Side-chain changes in an antibody Fv modelled against nuclear transport factor 2

The target was nuclear transport factor 2 from Dictyostelium discoideum: MQSVDPQVVGVGKQFVEHYYGIFDSNRAGLTQIYQQQTTLTWEGKFLSGADAIVKHIVELPFQQTNRKINSIDCQQTYQPGIMITVTGTLIIDGEAKNQLKFVQVFNLASNNGSFLLINDFFRLVLD

The starting Fv, numbered sequentially along its heavy (H:) and light (L:) chains, was: VH: EVQLVQSGAEVKKPGESLKISCKASGYRFTSYWINWVRQMPGKGLEWMGRIYPGDSDTNYAGKFKDQVTISADKSISTAYLQWSSLKASDTAMYYCARHYDDSWGYFDYWGQGTLVTVSS VL: DIQMTQSPSSLSASVGDRVTITCRASQDIRNYLNWYQQKPGKAPKLLIYEASYLQTGVPSRFSGSGSGTDFTFTISSLQPEDIATYYCQQYKNLPYTFGQGTKVEIK

Nothing was measured experimentally; all structures and binding effects were computational predictions.

The first variant combined H:S31Y and H:Y32N in CDR-H1 with H:Y52E in CDR-H2. Relative to the parent, meaning the best design so far, predicted affinity was sharply lowered. In the parent, H:Ser31 grazed target Asn66, H:Tyr32 packed against and hydrogen-bonded to Glu17, and H:Tyr52 lay against Lys68 while bonding to the Arg67 backbone (unprefixed residues belong to the target). The variant could not be placed reliably, so the loss of the tyrosine contacts was only a plausible cause.

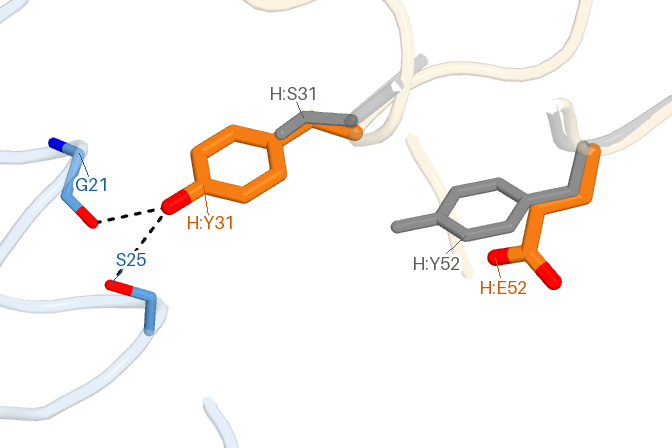
H:S31Y and H:Y52E near Gly21 and Ser25, with the parent overlaid on the new pose, old side chains in gray, new ones in orange and target residues in blue. Each close-up shows one of several predicted models, with close polar atoms joined by dashes; the discussion ignores those that don't recur across predictions.

For H:Y52M and H:G54W in CDR-H2 with H:S103Q in CDR-H3, the predicted binding verdict was neutral. H:Met52 still lay against Lys68 but, lacking a hydroxyl, lost the bond to Arg67. H:Trp54 covered Gln64, Asn66, Ile91 and Gly94, where glycine had made little contact. H:Gln103 bonded to the Asn70 backbone, as serine had, and also reached Ser71, Ile72 and Asp73. Salt bridges formed elsewhere, while CDR-H1 lost backbone bonds at Thr65 and Asn66. Gains and losses may have cancelled, and the parent was kept.

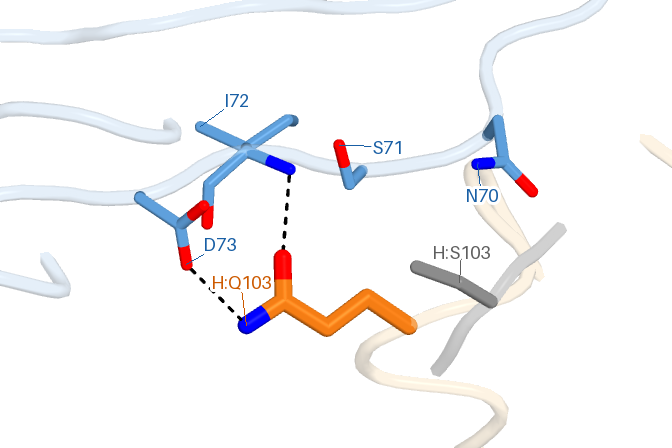
H:S103Q beside Asn70, Ser71, Ile72 and Asp73.

With H:S103D in CDR-H3 and L:E50D and L:Q55E in CDR-L2, predicted binding went up. L:Glu50 had no stable partner, whereas the shorter L:Asp50 formed a salt bridge with Lys13 on a target helix. H:Asp103 exchanged the Asn70 bond for a backbone bond to Lys13 and packing against Ile72, and H:Trp104 and L:Tyr91 also gained hydrogen bonds to that lysine. Position L:55 made no lasting contact in either form. Closer engagement of Lys13 probably explained the gain, although no single change was isolated. This variant became the parent.

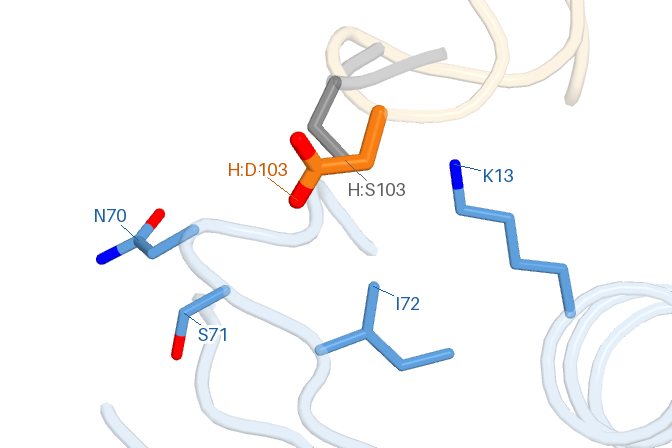
H:S103D with Lys13, Asn70, Ser71 and Ile72, the parent overlaid on the new pose.

The H:D102E variant, altered in CDR-H3, was predicted to bind about as well as the parent. Aspartate had no persistent target contact, and glutamate, with the same charge and an extra methylene, only brushed Ile69. L:Tyr53 gained a hydrogen bond to Gln14 without evident benefit. The change was not retained.

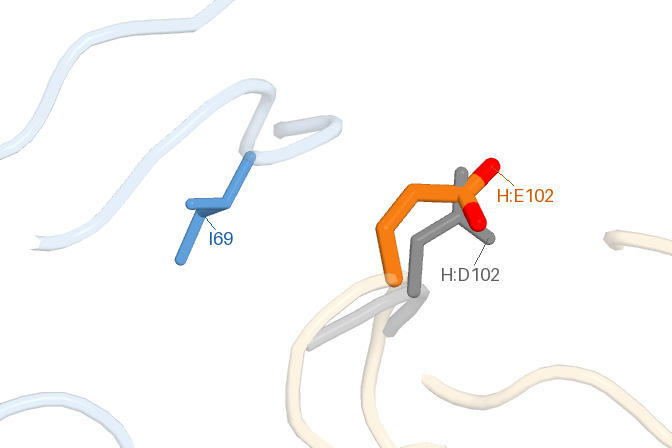
H:D102E beside Ile69.

The computed binding outcome for H:D57W in CDR-H2 with H:W104R in CDR-H3 was a large loss against the parent. H:Asp57 had formed a salt bridge with Lys68, and H:Trp104 had rested against Lys13, Val16, Ile69 and Ile72 while bonding to the Lys13 backbone. No dependable model of the new complex emerged. Removing the ion pair could have been costly, as could bringing arginine to a largely nonpolar patch beside a lysine.

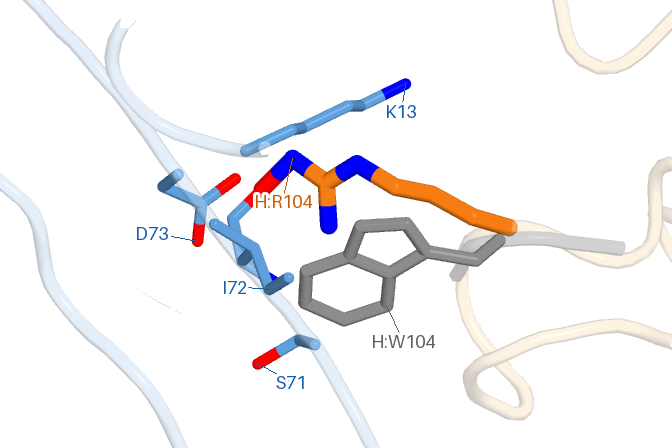
H:W104R with Lys13, Ser71, Ile72 and Asp73, the parent overlaid on the new pose.

Another variant paired H:S31N in CDR-H1 with H:D103T in CDR-H3. Its predicted affinity fell far below the parent's. Where serine had only skimmed Asp24 and Asn66, H:Asn31 hydrogen-bonded to both and to the Arg67 backbone. H:Thr103 bonded to the backbones of Asn70 and Ser71, replacing the aspartate's contacts with Lys13 and Ile72. Meanwhile, H:Tyr32 stopped packing against Glu17, and H:Asp101 and H:Trp104 lost their bonds to the Ile69 and Lys13 backbones, respectively. The new bonds apparently did not repay the disturbance of existing ones.

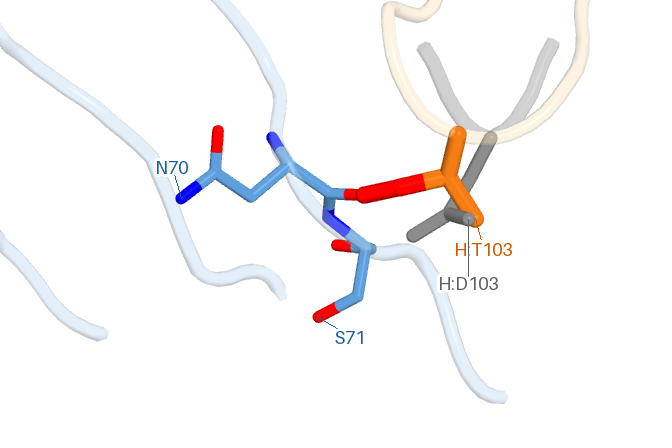
H:D103T with Asn70 and Ser71, the parent overlaid on the new pose.

For H:D102Q together with the reversions H:D103S and L:E55Q, the predicted verdict was slightly favorable. H:Gln102 reached the Asn70 backbone with a hydrogen bond that aspartate had not made. H:Ser103 gave up packing against Ile72 but kept the backbone bond to Lys13, which therefore did not require an acidic side chain. L:Gln55 remained without a partner, and L:Tyr53 gained a bond to Gln14. The small benefit could have reflected these bonds or the reduced negative charge. All three changes were carried forward.

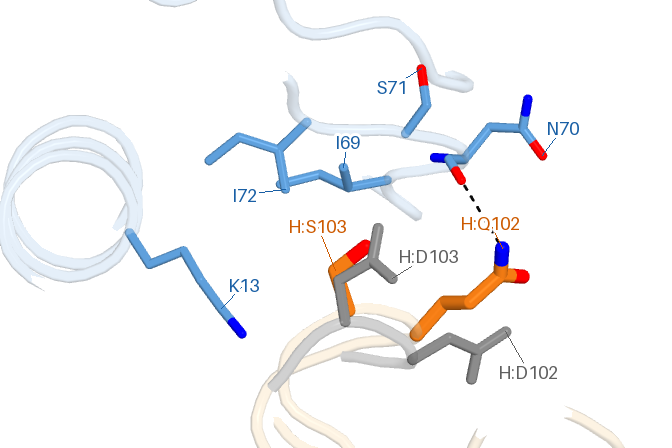
H:D103S and H:D102Q with Lys13 and Ile69 through Ile72.

With H:Y100W and H:Q102D in CDR-H3 and L:Q55E in CDR-L2, modelled binding went down. H:Tyr100 had leaned on Glu17, and the larger tryptophan extended to Val16, Tyr20 and Ile69 as well. However, H:Asp102 lost the Asn70 bond, L:Glu55 added no contact, and hydrogen bonds disappeared between H:Thr30 and Asn66, H:Tyr52 and Arg67, and H:Trp104 and Glu17. The indole may have shifted neighboring loops, but its effect was inseparable from that of the added acids.

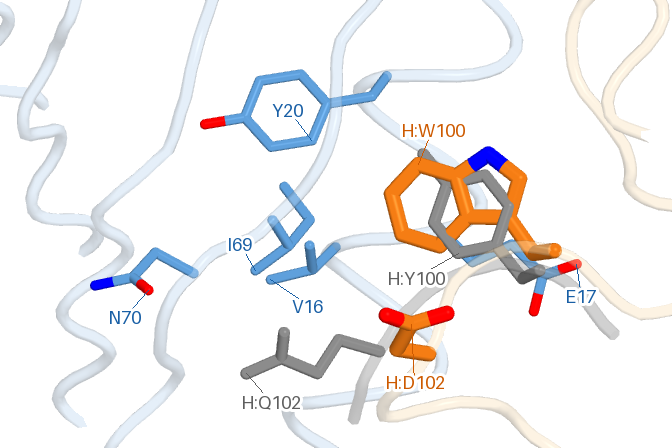
H:Y100W and H:Q102D with Val16, Glu17, Tyr20, Ile69 and Asn70.

The variant carrying H:Q102D in CDR-H3 and L:Y53N in CDR-L2 was predicted to bind the target better. L:Tyr53 had lain along Gln7 and Gly10 and bonded to Gln14. The smaller L:Asn53 instead sat against Pro6 and hydrogen-bonded to its backbone. H:Asp102 again gave up the Asn70 bond, and H:Tyr52 lost a bond to Asn66. The new contacts suggested that a compact amide suited this end of the helix, though neither change was tested alone. Both passed into the new parent.

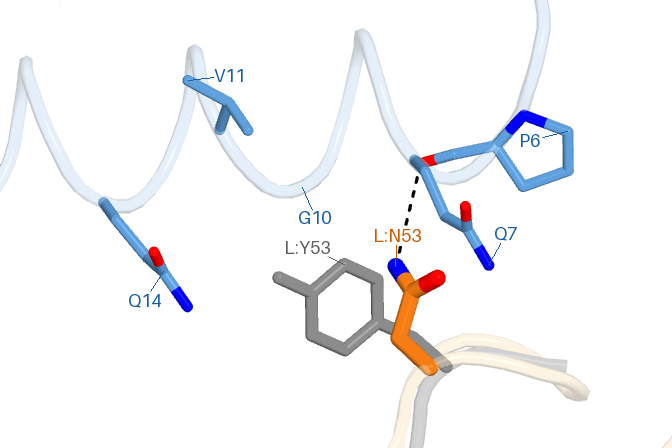
L:Y53N with Pro6, Gln7, Gly10, Val11 and Gln14.

The predicted outcome for H:S31H in CDR-H1 with L:Q55E in CDR-L2, compared with that parent, was a large loss. H:Ser31 had made only glancing contact with Asp24 and Asn66, and L:Gln55 had no steady partner. The variant's position on the target was uncertain, so its contacts offered no explanation. One possibility was that an imidazole ring did not fit where serine had.

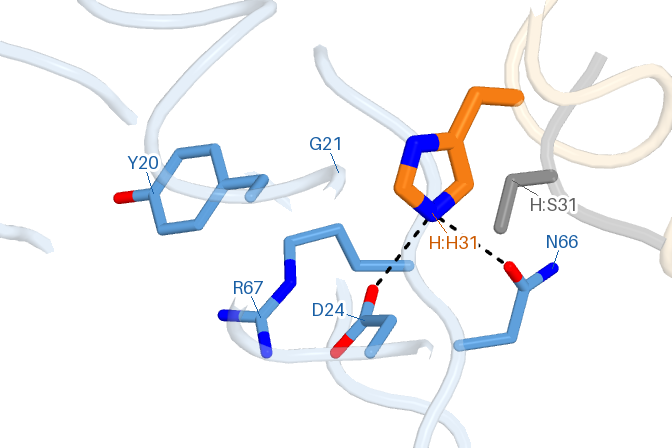
H:S31H with Tyr20, Gly21, Asp24, Asn66 and Arg67.

H:S31N was also examined alone. Relative to the parent, it lowered predicted affinity. Asparagine turned serine's faint contact with Asn66 into a hydrogen bond, but the bonds from H:Trp104 to the Lys13 backbone and from L:Tyr49 to Gln14 were lost. A larger residue here seemed to disturb distant parts of the interface, an inference consistent with the tyrosine and histidine variants.

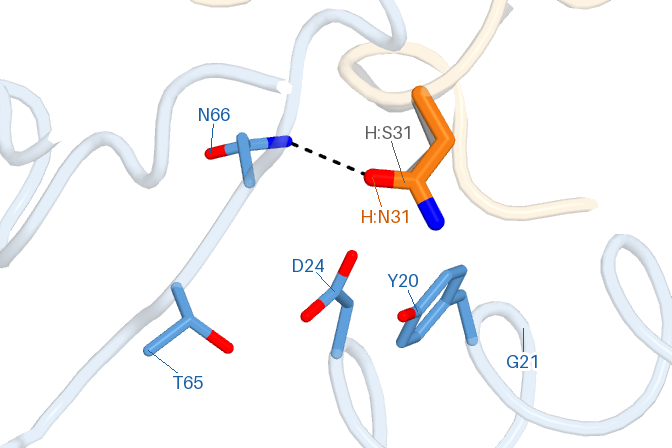
H:S31N with Tyr20, Gly21, Asp24, Thr65 and Asn66.

For L:D50Y with L:Q55E, both in CDR-L2, the computed binding verdict was unfavorable. The neutral, bulky L:Tyr50 lost the salt bridge to Lys13 and found no replacement, and L:Glu55 again had no partner. Heavy-chain contacts also shifted, with H:Tyr52 reaching Ile91 and H:Thr30 losing its backbone bond to Asn66, among other differences. The result supported a role for the Lys13 ion pair, although L:Q55E may have contributed.

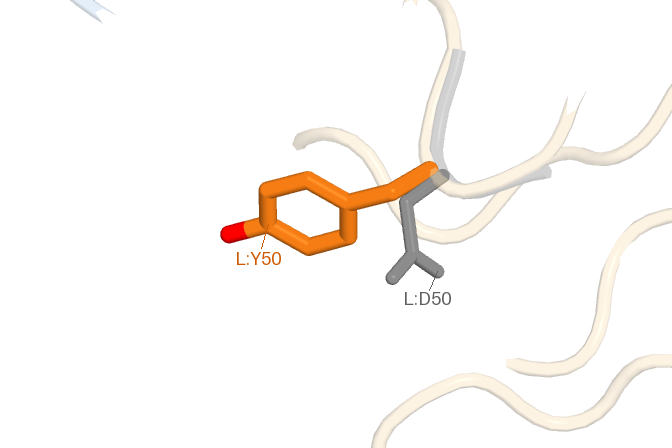
L:D50Y with the parent overlaid on the new pose and no target residue near enough to draw.

With the framework change L:Y49N, predicted binding stayed about level. Tyrosine had hydrogen-bonded to Gln14, whereas the shorter asparagine made no stable contact. Elsewhere, Asn66 lost a bond from H:Thr30 and gained one from H:Tyr52. The Gln14 bond appeared dispensable or readily offset, and the parent was kept.

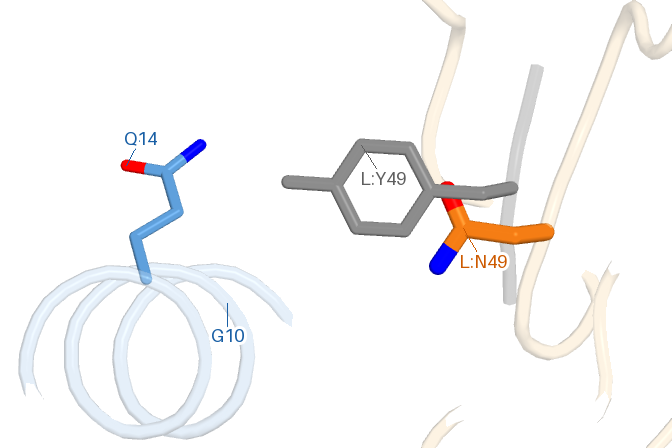
L:Y49N beside Gly10 and Gln14.

The variant joining H:S31N in CDR-H1 to H:D102E in CDR-H3 was predicted to bind far worse than the parent. H:Asn31 replaced serine's light contact with bonds to Asp24, Asn66 and the Arg67 backbone, and the previously unengaged position H:102 made a main-chain bond with Ile69. However, H:Tyr32 lost both its packing and its hydrogen bond with Glu17, and H:Thr30 lost its backbone bond to Asn66. As in the other H:Asn31 variants, local bonds seemed to come at the expense of more useful contacts.

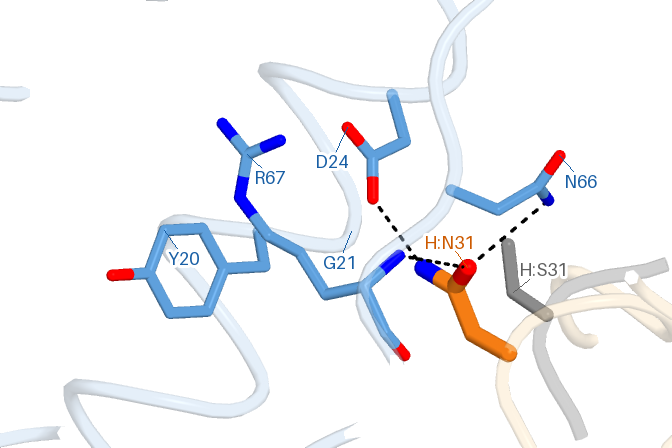
H:S31N with Tyr20, Gly21, Asp24, Asn66 and Arg67.

The best design overall was the parent produced by H:Q102D and L:Y53N: VH: EVQLVQSGAEVKKPGESLKISCKASGYRFTSYWINWVRQMPGKGLEWMGRIYPGDSDTNYAGKFKDQVTISADKSISTAYLQWSSLKASDTAMYYCARHYDDSWGYFDYWGQGTLVTVSS VL: DIQMTQSPSSLSASVGDRVTITCRASQDIRNYLNWYQQKPGKAPKLLIYDASNLQTGVPSRFSGSGSGTDFTFTISSLQPEDIATYYCQQYKNLPYTFGQGTKVEIK

Because the changes at H:102, H:103 and L:55 had all reverted, it differed from the start only by L:E50D and L:Y53N. Together these gave far better predicted binding, with a confidently modelled interface.

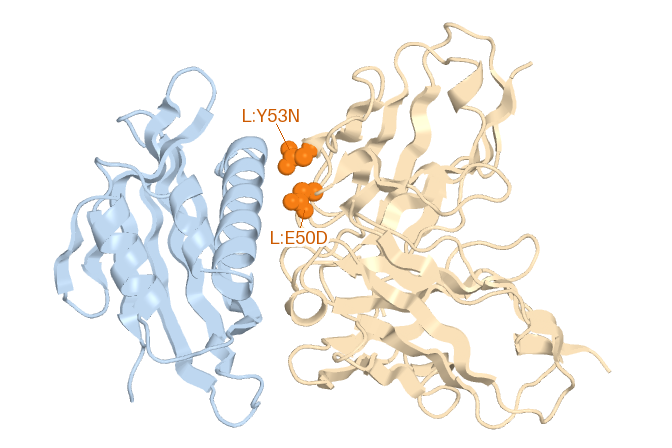
The final complex, with the target in pale blue, the binder in pale orange and the side chains changed by L:E50D and L:Y53N as orange spheres.

Overall, the predictions favored a short acid at L:50 to pair with Lys13 and a compact amide at L:53 against Pro6. They favored keeping the aromatic H:Trp104 on the patch formed by Lys13, Val16, Ile69 and Ile72, tyrosines at H:32 and H:100 against Glu17, and H:Tyr52 with the acidic H:Asp55 and H:Asp57 around Lys68, although none of these was tested singly. H:Arg28, H:Thr30 and H:Asp101 supplied further polar contacts along Thr65 to Ile69, while L:49 tolerated asparagine and H:102 glutamate. The clearest thing to avoid was enlarging H:Ser31, since every variant that did so was predicted to bind worse. Combinations that removed the acids facing Lys13 or Lys68, or replaced the tyrosines at Glu17, also fared poorly. Added hydrogen bonds or bulk often brought no predicted benefit when established contacts were lost along the way.